The site on this target, a putative ATP-dependent zinc protease domain-containing protein from Alcaligenaceae, poses a mixed chemical problem. It is rich in arginine, yet it also exposes backbone groups and small hydrophobic patches, all of which a partner must accommodate in one pose. The structures and binding outcomes described here were computed, not measured.

Target sequence: MTGLFSTTSSATSTQALEVAGYVEKVQIAGTDLVFDARLDSGATTSSLNALDIEKFERDGKDWVRFDVVDPKDKEKRIALEYPVKRNVRIVRHDGNHQNRPVIQLPLCIGTHERLEDVSLVDRSELTYQLLVGRNHMRGAILIDSGKRFMHEPRCPSAS

Starting minibinder, 63 residues: KIELLFDEETGEYYVQIDDKKDLTNIYLEIGKPLKVDGIYYLIDENINLYMYTDENPIPIKIQ

Backbone model:
């Protein structure tokens, strides 16, 4: 009895690493917002430039509203609202205390989409409005430090 | 939970206190104590973390 073995290539059964530049187009999945973003393996948590940050309560839960600079028109702002996952208090010697709300955003880089923490911070003078940290990238993204904009977001949940 | 960490973006050491609901990141300069919520935090030149209070002012090495 000769058994027929169909050799199925299972090379794709593990999560494939995608090579990306140190700056890429990154979409907030489920929205039309696509940012030029620094991919930063030196940071654990992603961060987003957020203006006019205001906490409020909805249905007994903490929420935050804020503006982002429209990535398509730097003279426009887009208002967003998300649940607050946690807060980070920053304390420094000058007595200046900052509170940074942490939300979760599904970020799409090339074909990889992941929901992870994003810290909201008012840093209007940053070159990139979005910084993508290791928690959004680990196990999925390999950074080529000599490349930029290798991909467009192509995740299934992106419109 | 209390950890001593390094912020690669700013080049600064900080203590992170994770009490499940919130994080507190206390940015320290070597040799300068900083008081937060009644506790002084101090790192030395060898990047050892110490804690003390006004009531118990002898620094205790935490790690």
């Amino acid at each position: 009895m000769t058994g027929l073995f169909s050799t199925t290539s299972s090379a794709t059964s593990t999560q494939a690493l995608e090579v990306a530049g140190y700056v890429e187009k990154v979409q907030i999945a489920g929205t039309d917002l696509v940012f030029d973003a620094r991919l930063d393996s030196g940071a654990t948590t992603s961060s987003l430039n957020a203006l006019d940050i205001e906490k409020f309560e909805r249905d007994g839960k903490d929420w935050v509203r804020f503006d982002v600079v429209d990535p398509k028109d730097k003279e426009k702002r887009i208002a967003l609202e998300y649940p607050v996952k946690r807060n980070v208090r920053i304390v420094r010697h000058d007595g200046n205390h900052q509170n940074r709300p942490v939300i979760q955003l599904p970020l799409c880089i090339g074909t990889h989409e992941r929901l992870e923490d994003v810290s909201l911070v008012d840093r209007s003078e940053l070159t990139y409005q979005l910084l993508v940290g290791r928690n959004h990238m680990r196990g999925a993204i390999l950074i080529d430090s000599g490349k930029r904009f290798m991909h467009e977001p192509r995740c299934p949940s992106a419109s | 939970k209390i950890e001593l960490l390094f912020d690669e973006e700013t080049g600064e050491y900080y203590v992170q206190i994770d009490d499940k609901k919130d994080l507190t990141n206390i940015y320290l300069e070597i040799g300068k104590p900083l008081k937060v919520d009644g506790i002084y935090y101090l790192i030395d030149e060898n990047i050892n973390l110490y804690m003390y209070t006004d009531e118990n002012p002898i620094p205790i090495k935490i790690q």

In the starting model, the binder's third strand paired with the target backbone from Asn87 to Val91. The binder's Glu9, Glu12, Asp18 and Asp37 formed salt bridges with target Arg123, Arg92, Arg86 and Arg89, respectively. Each step edited the best binder so far, called the parent sequence.

## Step 1: Asp18Ser + Asn25Gln

This variant was compared with the parent sequence, and its predicted binding was better. In the binder's third strand, Gln25 kept the backbone hydrogen bonds to target Arg89 and Val91, while its side chain lay against target Val88 instead of Ile90. Ser18, in the second strand, gave up the salt bridge to target Arg86, which binder Lys21 now touched. The longer glutamine may have fitted better, although neither edit was isolated. Both were carried forward.

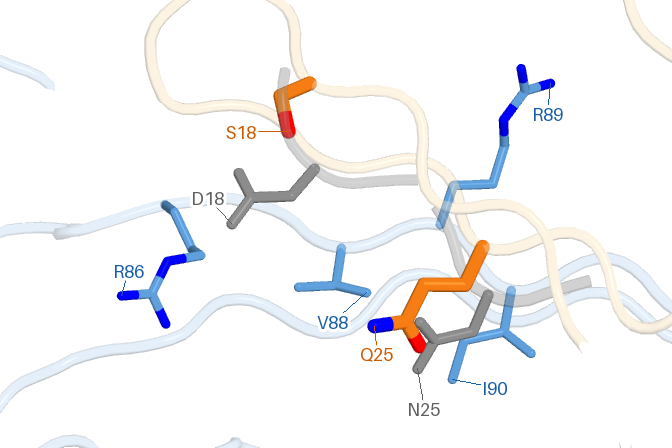
Asn25Gln and Asp18Ser near target Arg86, Val88, Arg89 and Ile90, with old side chains gray, new ones orange and target residues blue. Throughout, dashed lines are the polar contacts of just the one model drawn; the text counts only contacts that most of the models share.

## Step 2: Gln16Glu + Leu23Ile

Against the parent sequence, predicted binding was equivalent. Binder position 16, in the second strand, had no stable target contact as either residue. Ile23 reproduced leucine's contacts with target Arg86 and Val88 and its backbone pairing, suggesting that either hydrophobic shape fitted. Neither edit was kept.

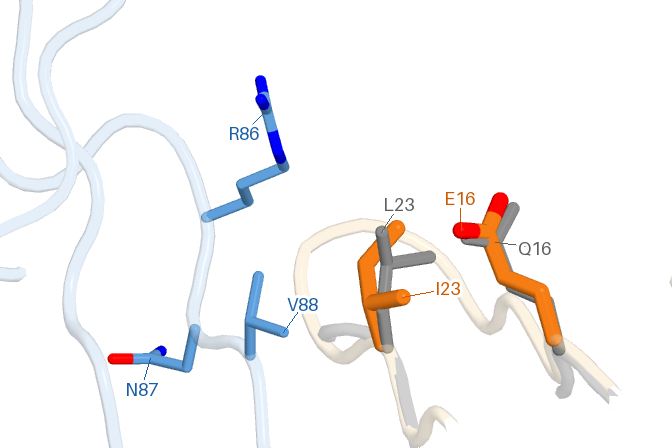
Leu23Ile and Gln16Glu, with target Arg86, Asn87 and Val88.

## Step 3: Glu9Asn + Gln25Glu

This variant appeared, by computation, to bind about as strongly as the parent sequence. In this model, binder loop residue 9 lay against target Gly42 and Ala43, and asparagine moved its hydrogen bond from the backbone of target Thr44 to that of Gly42. Glu25 preserved glutamine's contacts, its charge bringing no new salt bridge. The parent sequence was retained.

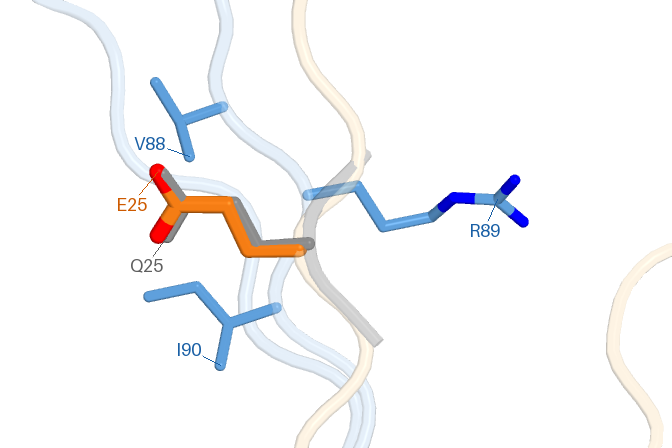
Gln25Glu beside target Val88, Arg89 and Ile90.

## Step 4: Leu5Ala + Gln16Glu

These edits were expected to improve binding. Neither original residue had held a target contact. The pose shifted, bringing Ala5, in the binder's first strand, close to target Gly42, Ala43, Thr44 and Arg134. Glu16 now hydrogen-bonded to target Thr44 and Thr45, and binder Glu3 gained a salt bridge to target Arg134.

Glu16 had found no partner in step 2, so removing leucine's bulk plausibly let this face approach the threonines, whose hydroxyls suit a carboxylate. Leu5Ala was not tested alone, however. Both edits were carried forward.

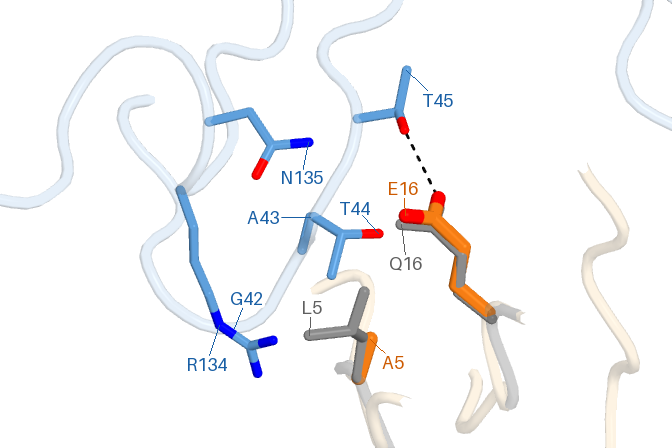
Gln16Glu and Leu5Ala near target Gly42 to Thr45, Arg134 and Asn135, with the old binder laid onto the new pose.

## Step 5: Ser18Asp

When this reversion was assessed against the parent sequence, its computed binding was better. Serine had made no lasting contact, whereas Asp18 restored the salt bridge to target Arg86. This single edit supported an acid here and suggested that step 1 had gained despite losing it. Asp18 was carried forward.

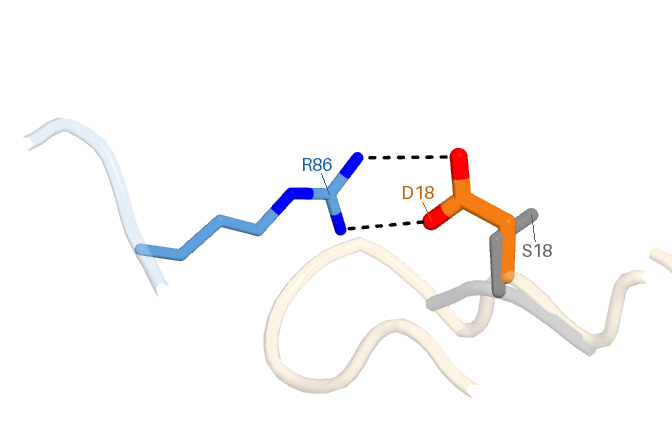
Ser18Asp beside target Arg86.

## Step 6: Glu16Arg + Asp37Asn

Relative to the parent sequence, predicted binding was far weaker. Arg16 lost the hydrogen bonds to target Thr44 and Thr45, and neutral Asn37, in a binder loop, only grazed target Arg89 where aspartate had formed a salt bridge. The pose shifted, and binder Glu3 lost target Arg134. Removing acids and adding a cation probably suited this basic surface poorly, but the edits could not be separated. Both were discarded.

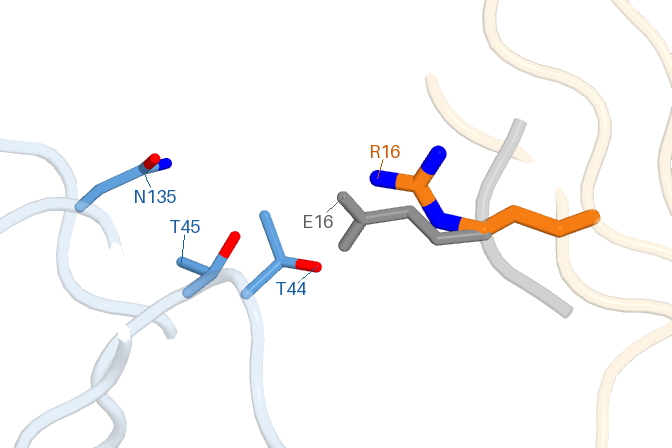
Glu16Arg with target Thr44, Thr45 and Asn135.

## Step 7: Glu9Trp + Tyr27Gln

The models suggested that this variant bound less strongly than the parent sequence. In the parent's pose, binder Glu9 formed a salt bridge with target Arg123 and hydrogen bonds to the backbone of Thr127 and Tyr128. Trp9 lost these, resting against target Arg123 and Leu126. In the third strand, Gln27 kept tyrosine's contacts with target Ile90, Val91 and Arg92, but without a ring. Either change could have been responsible, and neither was kept.

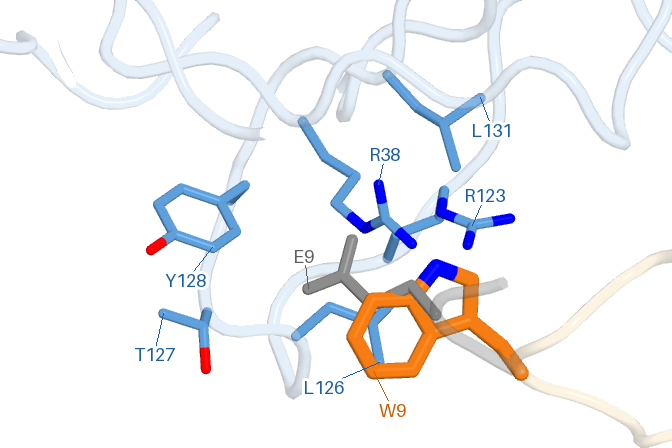
Glu9Trp among target Arg38, Arg123, Leu126, Thr127, Tyr128 and Leu131.

## Step 8: Ala5Gln + Leu28Ile

This pair was expected to weaken binding. Binder loop residue 28 only brushed target His93 in either form. Gln5 added hydrogen bonds to target Thr44, but binder Glu3 lost its contact with that threonine and its salt bridge to target Arg138. The larger residue may have displaced a neighbor more useful than its own new bonds. The parent sequence stood.

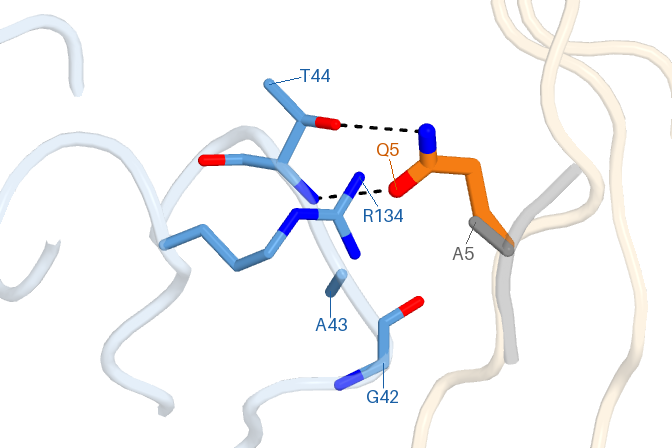
Ala5Gln near target Gly42, Ala43, Thr44 and Arg134.

## Step 9: Phe6Tyr

Set beside the parent sequence, this variant was judged equivalent in modelled binding. This first-strand binder residue bonded to target Gly42 and Ala43 through its backbone, which an added ring hydroxyl left undisturbed. Phe6 was retained.

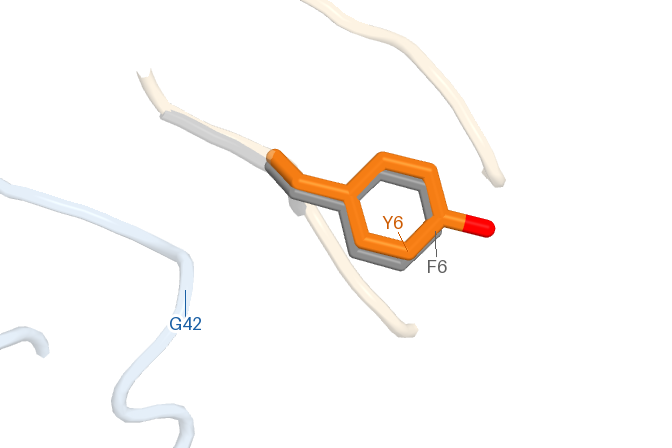
Phe6Tyr beside target Gly42.

## Step 10: Glu9Tyr + Tyr27Asn

Against the parent sequence, predicted binding was weaker. Tyr9 exchanged glutamate's polar bonds for contact with target Arg123, Leu126 and Leu131. Asn27 kept the backbone bond to target Val91 and contact with Arg92 but no longer reached Ile90. As in step 7, loss of the acid at 9 was confounded with loss of the ring at 27. Neither edit was kept.

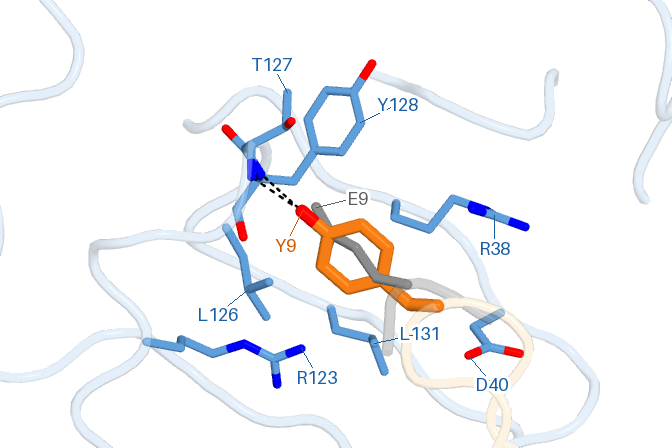
Glu9Tyr with target Arg38, Asp40, Arg123, Leu126 to Tyr128 and Leu131.

## Step 11: Glu12Ser + Tyr14His

This variant appeared in the models to bind far less strongly than the parent sequence. Both edits shortened side chains on the binder's second strand. Ser12 lost the salt bridge to target Arg92, and His14 lost tyrosine's hydrogen bonds to target Thr44. These residues had engaged separate parts of the site, so the pair probably loosened both, in unknown proportion. The edits were discarded.

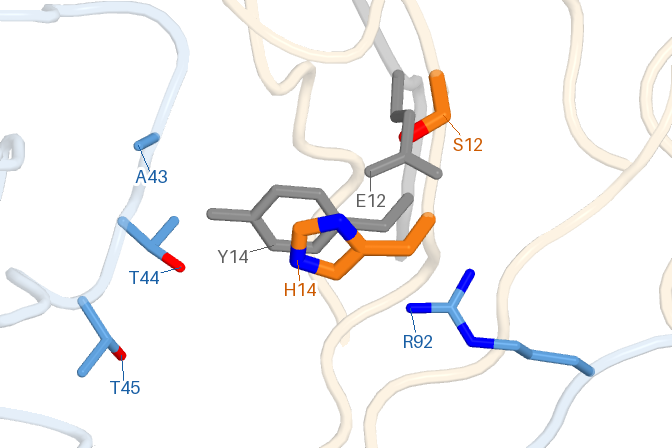
Tyr14His and Glu12Ser, with target Ala43, Thr44, Thr45 and Arg92.

## Step 12: Glu8Asp + Lys32Arg

These loop edits were expected to leave binding unchanged. Asp8 kept the salt bridge to target Arg38 and the backbone hydrogen bond to Asp40, along with the unfavorable closeness to Asp40's charge. Arg32 still lay against target His93, though without lysine's backbone hydrogen bond. Both edits conserved charge, which may explain the tolerance. Neither was adopted.

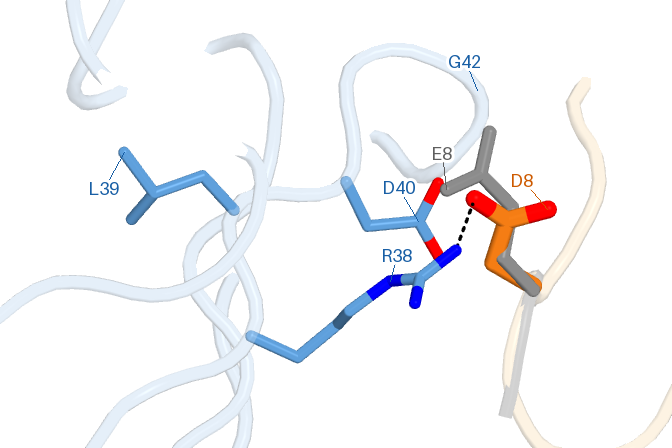
Glu8Asp near target Arg38, Leu39, Asp40 and Gly42.

## Step 13: Glu9Asp + Leu34Ile

In comparison with the parent sequence, computed binding was rated equivalent. Asp9 lost the bonds to the target backbone but formed salt bridges with both Arg38 and Arg123, a possible compensation. Ile34, in the binder's fourth strand, stayed against target Arg92 and His93 while losing Val91. The parent sequence was retained.

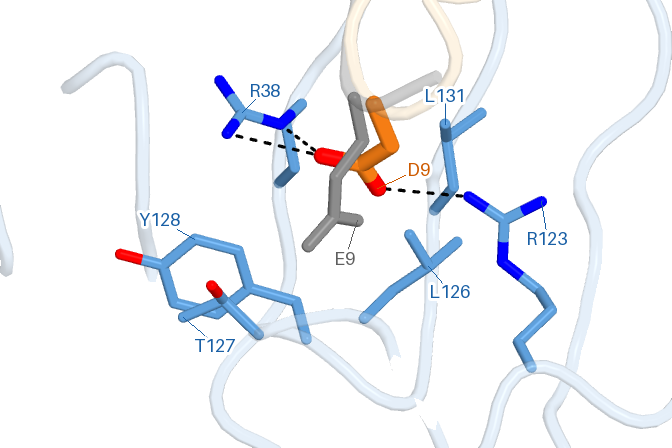
Glu9Asp among target Arg38, Arg123, Leu126 to Tyr128 and Leu131.

## Step 14: Glu9Phe

Versus the parent sequence, predicted binding was equivalent. Phe9 gave up glutamate's salt bridge and hydrogen bonds and lay against target Leu126 and Leu131, where hydrophobic contact may have offset the loss. The acid was therefore dispensable in the model, pointing to position 27 as the likelier cause in steps 7 and 10, although tryptophan and tyrosine need not behave like phenylalanine. Glu9 was kept.

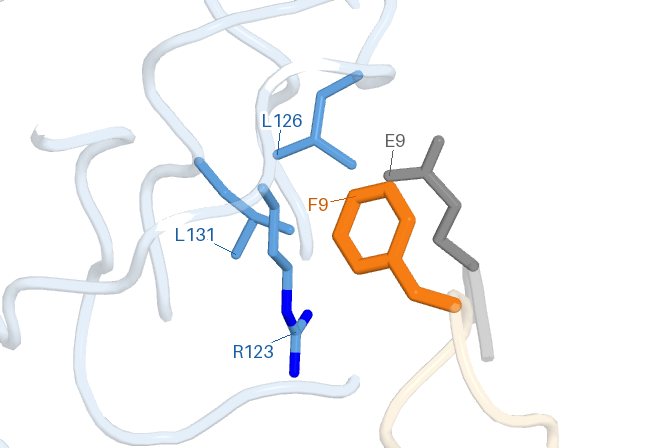
Glu9Phe near target Arg123, Leu126 and Leu131, with the old binder laid onto the new pose.

## Step 15: Lys1Leu

By computation, this variant seemed to bind about as strongly as the parent sequence. Binder Lys1 had sat near the like charge of target Arg138, while Leu1 made no stable contact. Repulsion at a chain end, where solvent can screen it, was presumably minor. The edit was not adopted.

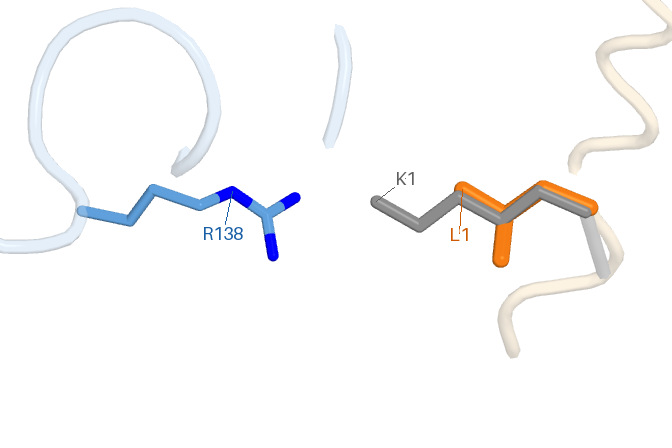
Lys1Leu near target Arg138.

## Step 16: Ala5Gly + Tyr27Phe

These edits were expected to leave binding as it was. Gly5, like alanine, only skimmed target Gly42, Thr44 and Arg134. Phe27 retained tyrosine's contacts with target Ile90 and Arg92 and the backbone bond to Val91. With steps 7 and 10, this suggested that the ring mattered more than its hydroxyl. The parent sequence stood.

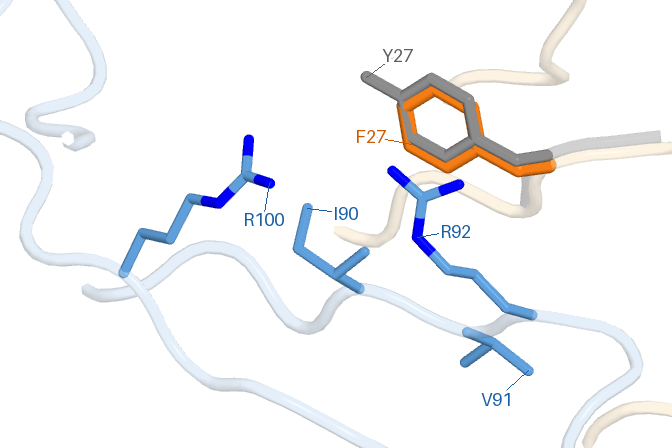
Tyr27Phe with target Ile90, Val91, Arg92 and Arg100.

## Step 17: Ala5Thr + Asp18Glu

Assessed against the parent sequence, this variant had far worse predicted binding. The pose shifted, Thr5 and Glu18 both lacked stable target contacts, and binder Glu3 lost target Thr44 and Arg134. Branched threonine may have obstructed the close approach that alanine and glycine allowed. Glu18 also failed to keep the salt bridge to target Arg86 despite its charge, so the cause remained uncertain. Both edits were discarded.

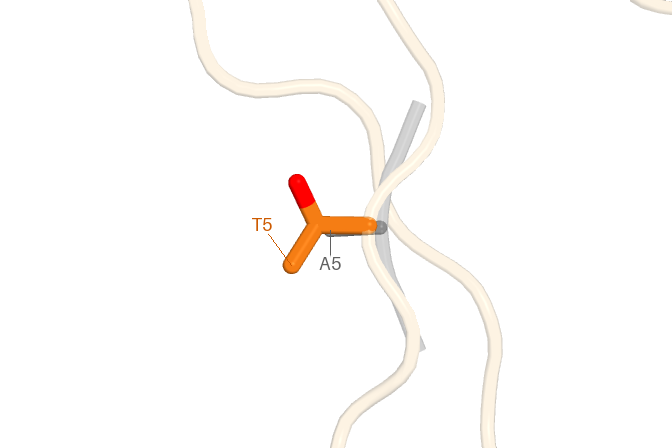
Ala5Thr, with the old binder laid onto the new pose and no target residue close enough to be drawn.

## Step 18: Ile26Tyr + Lys32Tyr

Relative to the parent sequence, predicted binding was far weaker. Binder Ile26, in the third strand, had lightly touched target Val91, and Lys32 had engaged target His93. The variant could not be placed reliably on the target, so no new contacts were available to explain the loss. Neither edit was kept.

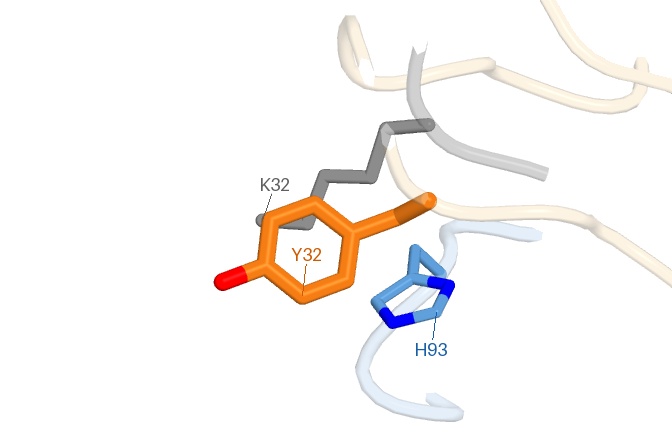
Lys32Tyr near target His93.

## Step 19: Lys21Asp + Gln25His

The models indicated that this variant bound far less strongly than the parent sequence. It adopted a different pose. Binder loop residue 21 moved from the edge of target Arg86 to Arg38 and Thr127. His25 abandoned glutamine's pairing with target Arg89 and Val91 for Gly42, Ala43 and Thr44. The new contacts apparently did not replace the original strand pairing, though which edit drove the move was unresolved. Both were discarded.

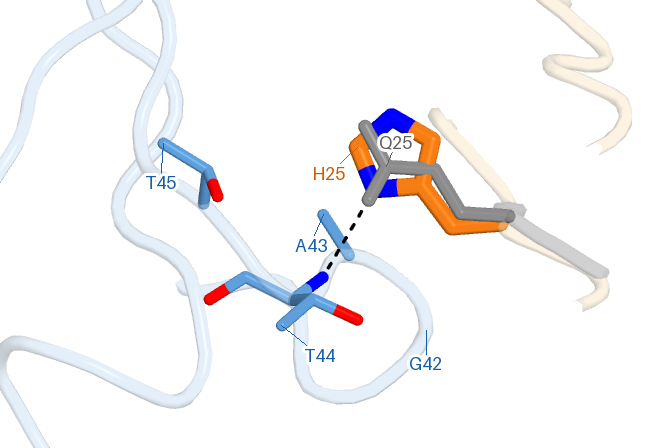
Gln25His near target Gly42 to Thr45, with the old binder laid onto the new pose.

## The best design and what the site favors

The best design was the parent sequence from step 5, carrying Leu5Ala + Gln16Glu + Asn25Gln. Its predicted binding was far better than that of the starting design, and its interface was modelled with confidence.

Final sequence: KIELAFDEETGEYYVEIDDKKDLTQIYLEIGKPLKVDGIYYLIDENINLYMYTDENPIPIKIQ

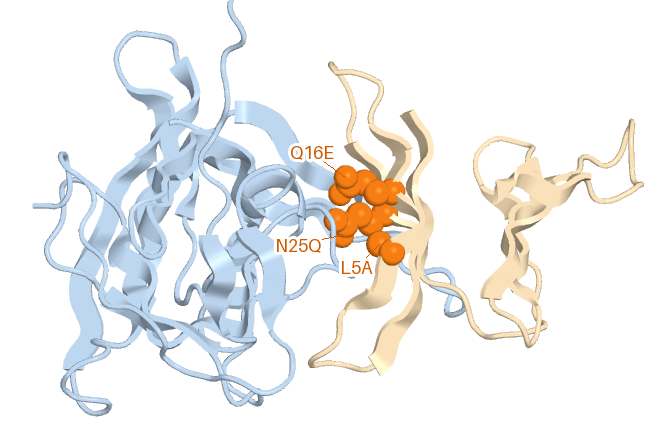
The whole final complex, with the target pale blue, the binder pale orange and side chains that differ from the start as orange spheres.

The predictions favored a binder that paired its backbone with two parts of the target: residues 23 to 27 along target Arg89 to Val91, and residue 6 against target Gly42 and Ala43. Along the former, they favored leucine or isoleucine at 23, glutamine or glutamate at 25, and an aromatic ring at 27 over target Ile90 and Arg92. Near target Thr44 and Thr45, they favored alanine or glycine at 5, with Tyr14 and Glu16 supplying hydrogen bonds.

Acids facing the target's arginines completed the modelled interface. Binder Asp18 opposite Arg86 had the most direct support, while Glu3, Glu8, Glu12 and Asp37 were never tested alone. Binder positions 1 and 9 were more permissive.

The predictions argued against residues larger than alanine at 5, amides at 27, and removing the polar partners of target Thr44, Arg89 and Arg92. They also disfavored tyrosines at 26 and 32 together, and Asp21 with His25. All of these cautions came from paired edits, so they applied most firmly to the combinations tried.